# Shaping a minibinder against a phospholipid transport protein

The target is the phospholipid transport system transporter-binding protein from Gammaproteobacteria.

Target sequence: MSERFTLEHRSDTQARVCGRIDVDNAARALAAGEPLSVARGRLEIDLKDLQSADSVTLAVLLAWSARARRSGGELVYRDVSPRLRSIAHLSDAEGLLGIESRDN

Starting minibinder sequence: SKEEDEEADRQILKEDVSNLDKLISALKAAYGGNKRLKDMLEYILGLIKGAKAVAEPDVGALQEYLKAIMKNVVDFLVAEADVDN

Predicted structure:
């Protein structure tokens, strides 16, 4: 399937998401994020190669972050696409992704 | 233009509501055996139904629905991580 996503750990503090998250693979994406929930401290997740940018994708990213915070860690998303930033802003979820508000 | 920007935002938000409807419906089918999780999903579907019932929503109305939907989706995902582990 050409629309798969991958979650790649680069180190204890860095990971990368590639491909697409959509309604067809959202359950697998949520499960794939389980190792992120055990991270202690700050884990940076690079979204440069994430090709999807809809509310389903955002929900998965928020769920990963919420699970990590419950375990005492923190996910910090990098290279968030402009479209995904717009959806996060319109949904009042920018703080959960750790990105700046659009005003000022 | 201002009208083009608002129409683009409206379409993004309407598409997001539709995709969330598909996601939450699939989750309800998967988690129907857990009463608490099922109740949370049914509540979320109610919010989605409300958002979809608006014939010609402006961006502000869609934003309020989407904010409520997304906050409850996050609450469900946190609760799911607690119960099934």
């Amino acid at each position: 399937m050409s629309e798969r996503f991958t979650l790649e750990h680069r180190s204890d503090t860095q990971a990368r998401v590639c491909g697409r998250i959509d309604v067809d693979n959202a359950a697998r994406a949520l499960a794939a994020g389980e190792p992120l929930s055990v991270a202690r401290g700050r884990l940076e997740i690079d979204l440069k190669d994430l090709q999807s940018a809809d509310s389903v994708t955002l929900a998965v990213l928020l769920a990963w972050s919420a699970r990590a915070r419950r375990s005492g860690g923190e996910l910090v998303y990098r290279d968030v696409s402009p479209r995904l930033r717009s959806i996060a802003h319109l949904s009042d979820a920018e703080g959960l992704l750790g990105i700046e508000s659009r005003d000022n | 233009s201002k009208e083009e920007d608002e129409e683009a935002d409206r379409q993004i938000l309407k598409e997001d509501v539709s995709n969330l409807d598909k996601l939450i419906s699939a989750l309800k089918a998967a988690y129907g055996g857990n009463k608490r999780l099922k109740d949370m999903l049914e509540y979320i579907l109610g919010l989605i139904k409300g958002a979809k019932a608006v014939a010609e929503p402006d961006v502000g109305a869609l934003q309020e629905y989407l904010k409520a939907i997304m906050k409850n989706v996050v609450d469900f995902l946190v609760a799911e991580a607690d119960v099934d582990n």

All structures and outcomes here are computed predictions, and none has been tested in the laboratory.

## The edge near target L90 and D92

What does D9T do in the binder's first helix?

It ranks about the same, so the starting design remains the parent, the best design so far and the basis of the next round. Binder D9 only grazes target L90, and threonine makes no lasting contact. The pose shifts, trading some contacts of the binder's third helix for others without a clear benefit.

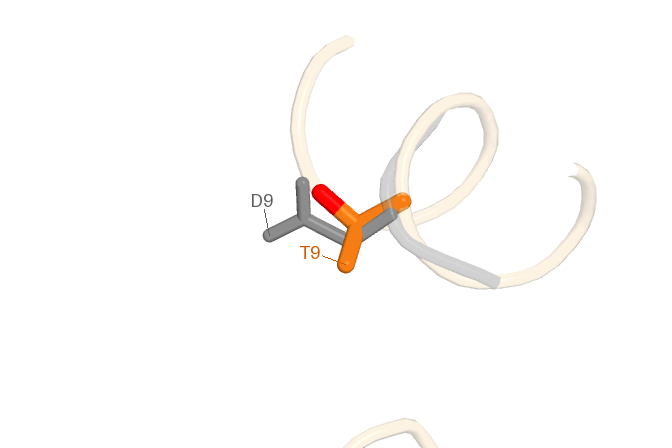
D9T, with the old binder laid onto the new pose, the old side chain gray and the new one orange; target residues, blue in close-ups, are too distant to appear here. The close-ups each come from a single predicted structure, whose polar contacts are dashed; some don't hold up in repeat predictions, and the text doesn't count them.

How do E15D and L20D in the first helix fare alongside K67G in the third?

The combination ranks worse, and no reliable bound pose emerges. In the parent, binder L20 rests on target S55 and binder K67 on target S91 and D92, while E15 has no regular partner. Losing that packing, or loosening a helix with glycine, could be responsible.

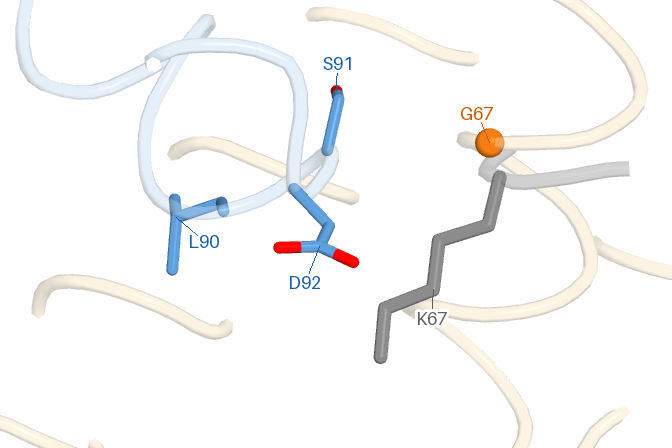
K67G beside target L90, S91 and D92.

## Around target S55 and I87

What comes of I12Q in the first helix with Q63I and L66H in the third?

Predicted affinity is higher, and this becomes the parent. Binder L66 only brushes target S55 and S91, whereas histidine hydrogen bonds to both. Binder position 12 trades packing on target I87 for a faint touch of R83, and position 63 loosens against target L90. Histidine is a plausible source of the gain, but it is not tested alone.

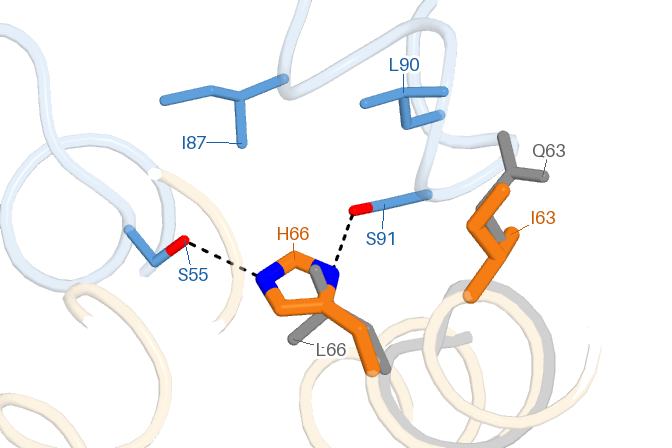
L66H and Q63I among target S55, I87, L90 and S91.

What happens with D16S, in the middle of the first helix?

The result is a large predicted gain, and the mutation is kept. Aspartate lies against target D54 and S55 and hydrogen bonds to S55; serine bonds to S55 through both its side chain and its backbone. Removing a negative charge beside target D54 probably helps. Binder Q12 also gains a hydrogen bond to target S86 and packing on I87 and L90, though binder H66 loses its bond to S55.

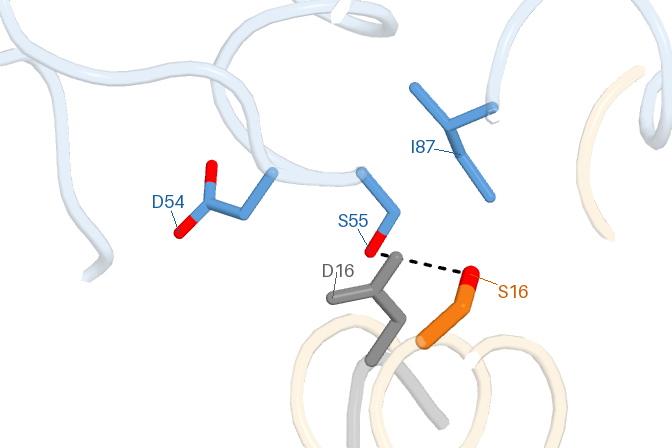
D16S with target D54, S55 and I87.

## The end near target L30 and R67

How does E80L, near the end of the third helix, affect the complex?

It is predicted to stabilize the complex and joins the parent. Binder E80, paired with target R67 in the starting design, has no persistent contact by this stage. Leucine reaches target L30, a natural hydrophobic match. Binder A81 also settles on L30, and binder D82 forms a salt bridge with target R67.

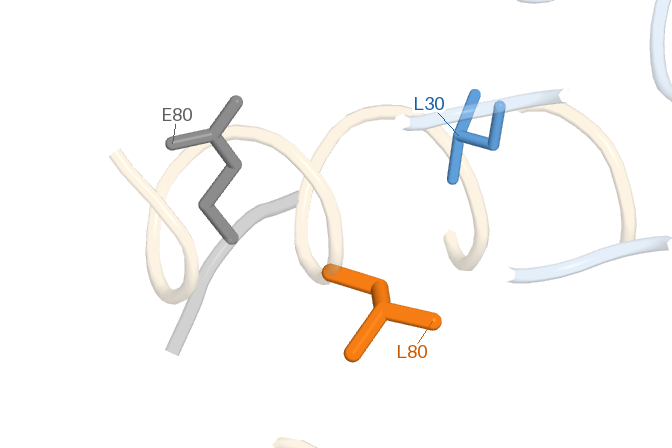
E80L beside target L30, with the old binder laid onto the new pose.

What about pairing D9V in the first helix with V78K in the third?

Predicted affinity is much lower, so neither is kept. Binder position 9 touches target L90 either way. Binder V78 nestles among target A63, R67 and R70, but lysine contacts only A66, and binder M70 and V74 lose some packing. A positive charge near those arginines may be unfavorable, though the round does not separate the two mutations.

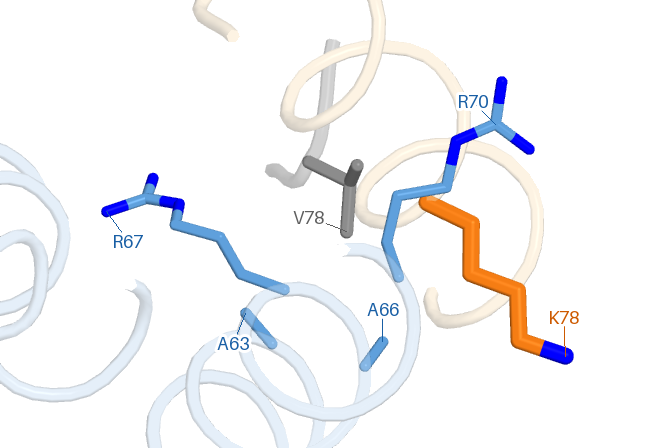
V78K among target A63, A66, R67 and R70.

## The center, from target S91 to V56

Does H66F in the third helix change the ranking?

Hardly at all, and the parent keeps histidine. In this parent, binder H66 lies against target I87 and S91. Phenylalanine keeps both and adds L90, while binder S16 loses a hydrogen bond to target S55. Either ring seems able to fill the space.

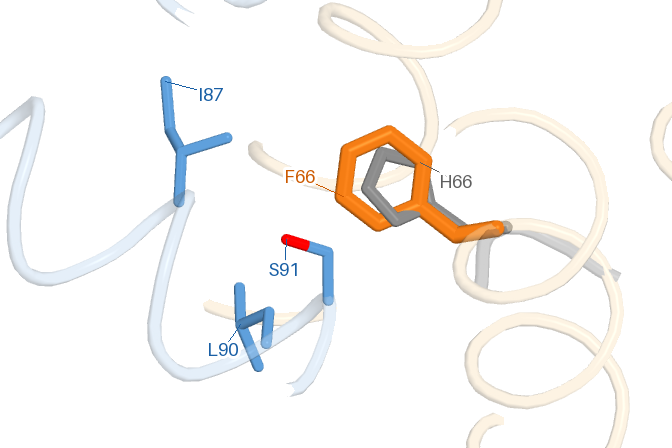
H66F with target I87, L90 and S91.

What follows from N19R in the first helix and M70S in the third?

By the model, the variant is far less likely to bind, and its placement is uncertain. Binder M70 normally spans target S55, L58, A59, L62 and S91, a surface serine is probably too short to cover. Binder N19 only skims target V23, D54, S55 and V56, where a bulky arginine might also interfere.

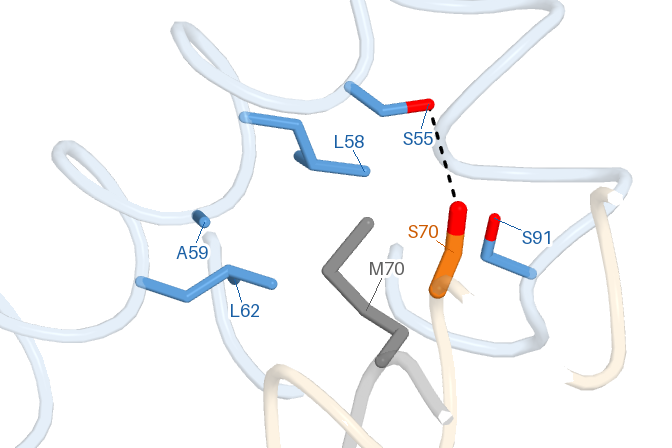
M70S with target S55, L58, A59, L62 and S91.

And if M70Q comes with the first-helix mutations L23F and Y31Q?

This ranks far worse than the parent. Glutamine hydrogen bonds to the backbone of target S55 and touches L58, but gives up methionine's broader packing. Binder F23 keeps leucine's contacts with target V23 and V56 and adds target A26, while position 31 loses a glancing contact with target A27. A polar group on a largely hydrophobic surface is a likely cost, though the other mutations may contribute.

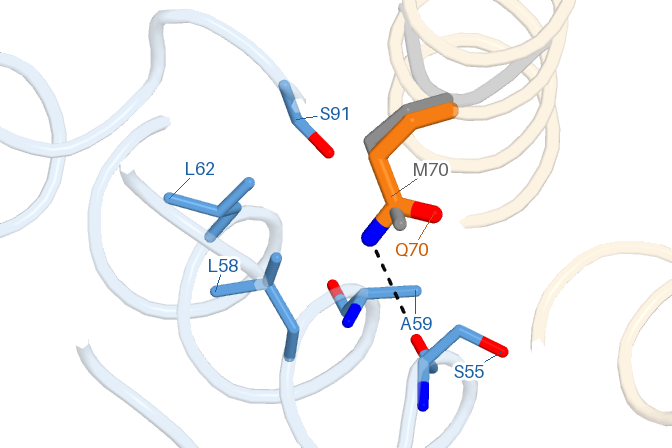
M70Q against target S55, L58, A59, L62 and S91.

How does the first helix take Q12G, N19I and L23I together?

They bring a large predicted loss, with no dependable pose to inspect. In the parent, binder Q12 hydrogen bonds to target S86 and leans on I87 and L90, binder L23 covers target V23 and V56, and N19 makes only light contact. Glycine removes a contacting side chain and may weaken the helix, and the branched isoleucines may fit poorly.

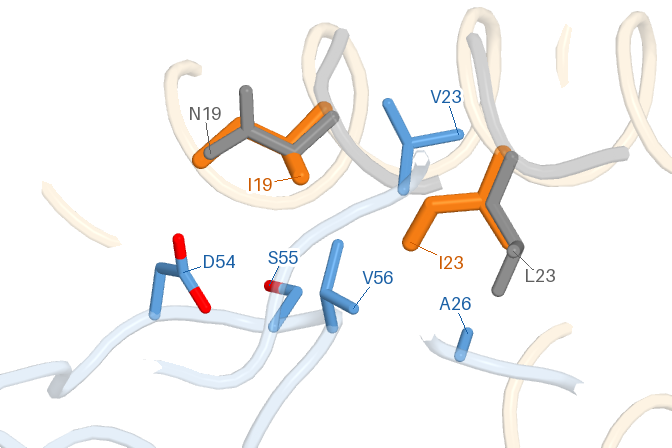
L23I and N19I near target V23, A26, D54, S55 and V56.

## The patch around target V60

What is the effect of L77F in the third helix?

It is predicted to destabilize the complex, so leucine stays. Both side chains contact target L30, A59, V60 and A63. With phenylalanine, however, binder M70 loses target S55 and L62, even as binder Q12 adds packing on target S86. The larger ring may disturb the neighboring fit.

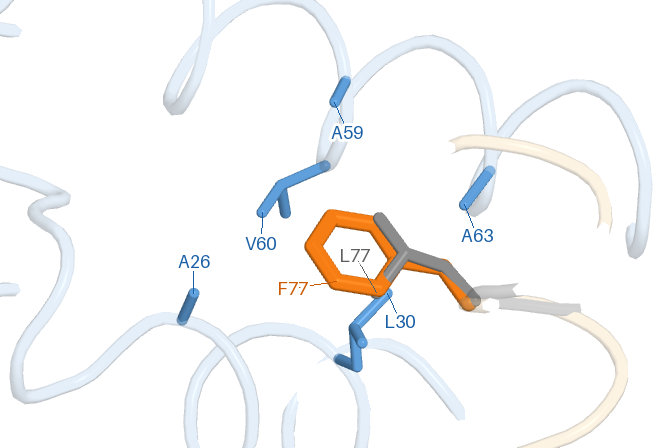
L77F among target A26, L30, A59, V60 and A63.

Where does L77V rank when joined by Q12D and N19F in the first helix?

It ranks far worse, and the binder cannot be placed with confidence. Valine may fall short of the hydrophobic patch that leucine fills. Aspartate could also forfeit binder Q12's contacts with target S86, I87 and L90, and phenylalanine could crowd position 19, so the cause remains open.

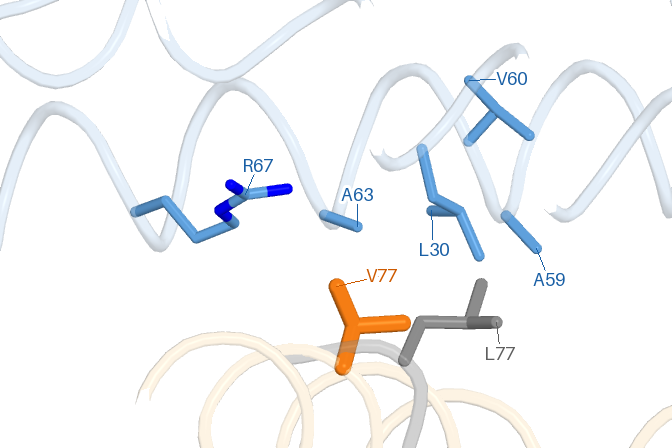
L77V with target L30, A59, V60, A63 and R67.

## Along target R83 to L90

What do Q12I and I63Q do in the first and third helices?

Together they raise predicted affinity and give a new parent, with the starting residues back at both positions. Binder I12 keeps only target L90 of glutamine's partners. Binder Q63 rests on L90 and hydrogen bonds to its backbone, where isoleucine has no stable contact. Neither mutation can be credited alone, but the result fits the idea that L66H drives the earlier combined gain.

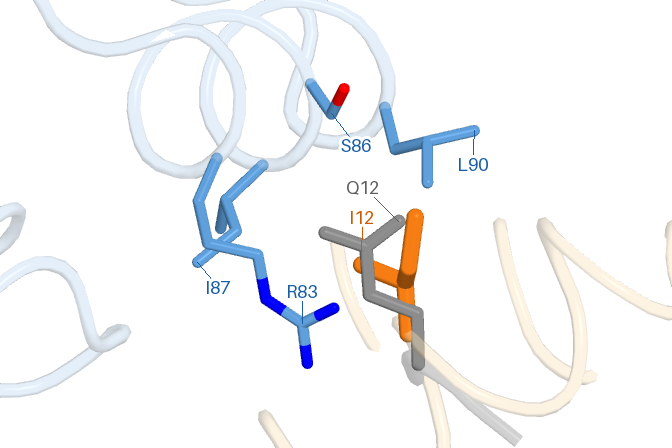
Q12I beside target R83, S86, I87 and L90.

How does the first helix respond to S16Y?

Predicted affinity falls sharply, and serine stays. Tyrosine lies against target I87 but loses serine's hydrogen bonds to target S55. Binder H66 also parts from target S91, and binder M70 from target S55 and L62, suggesting that the ring is too large for this close approach.

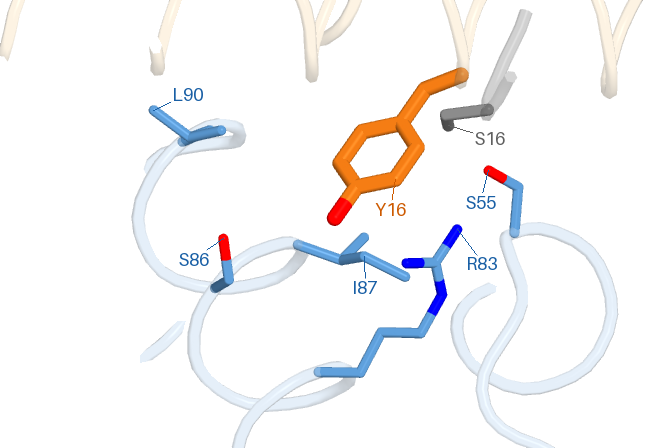
S16Y with target S55, R83, S86, I87 and L90.

## Target L62 and the margins of the site

What does V74Y do midway along the third helix?

It makes the design much less likely to bind, by the model. Valine sits on target L62 and A63, while tyrosine keeps L62 and extends to target A66 and L96. Binder I12 and K22 gain contacts, but binder M70 loses target S55 and A59, and binder L23 loses target V23. The extra bulk probably displaces the central packing.

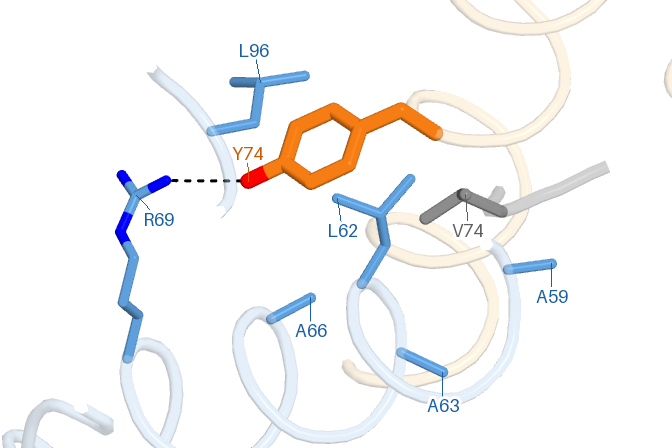
V74Y among target A59, L62, A63, A66, R69 and L96.

Does Q63L, early in the third helix, make a difference?

Predicted affinity is essentially unchanged, and the parent stands. Leucine keeps the packing on target L90 without glutamine's hydrogen bond, while binder K67 gains a salt bridge with target D92. The hydrogen bond may be dispensable, or the new pairing may offset its loss.

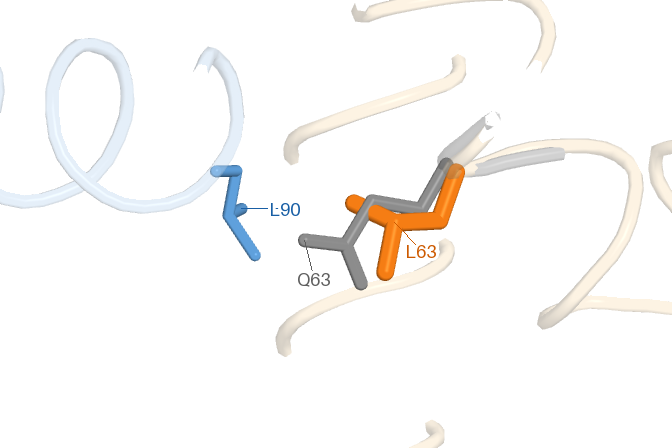
Q63L next to target L90.

What results from A26W, late in the binder's first helix?

The variant ranks about level with the parent and is not carried forward. Alanine scarcely reaches target V23, whereas tryptophan covers target V23 and A27. Binder L23 loses its own contact with V23, so one contact may simply replace another.

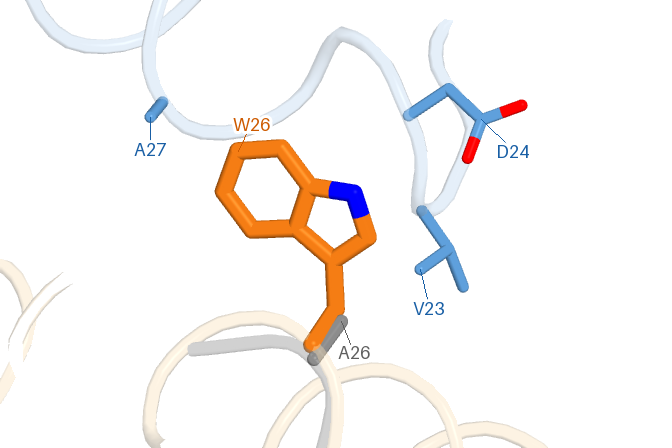
A26W beside target V23, D24 and A27.

## The whole interface

The best design carries D16S, L66H and E80L. It ranks far better than the start, and its interface is predicted with confidence.

Its sequence is: SKEEDEEADRQILKESVSNLDKLISALKAAYGGNKRLKDMLEYILGLIKGAKAVAEPDVGALQEYHKAIMKNVVDFLVALADVDN

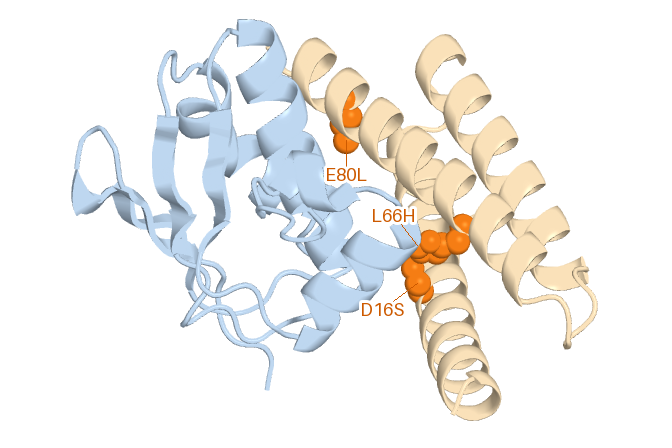
The final complex, with the target pale blue, the binder pale orange and the side chains that differ from the start as orange spheres.

What does this target want from a binder?

The predictions favor a closely fitted hydrophobic stripe on the binder's third helix. M70 spreads across target L58, A59 and L62, V74 and L77 flank target A63, and V78 and L80 continue toward target R67 and L30. Binder D82 ends the stripe with salt bridges to target R67 and R70. Near target L90 and S91 there is more latitude: histidine or phenylalanine serves at binder position 66, and glutamine or leucine at 63.

On the first helix, the predictions favor a small, uncharged hydrogen-bonding residue at position 16, facing target S55. Hydrophobic side chains support it, with binder I12 and L13 on target L90, L20 on target S55, and L23 on target V23 and V56.

The clearest things to avoid are aspartate at binder position 16 and aromatic bulk at 16, 74 or 77. Polar replacements for binder M70 and lysine at 78 also look unfavorable, though they appear only alongside other mutations. Added contacts seem to offer no predicted benefit when they come at the expense of the packing around binder M70.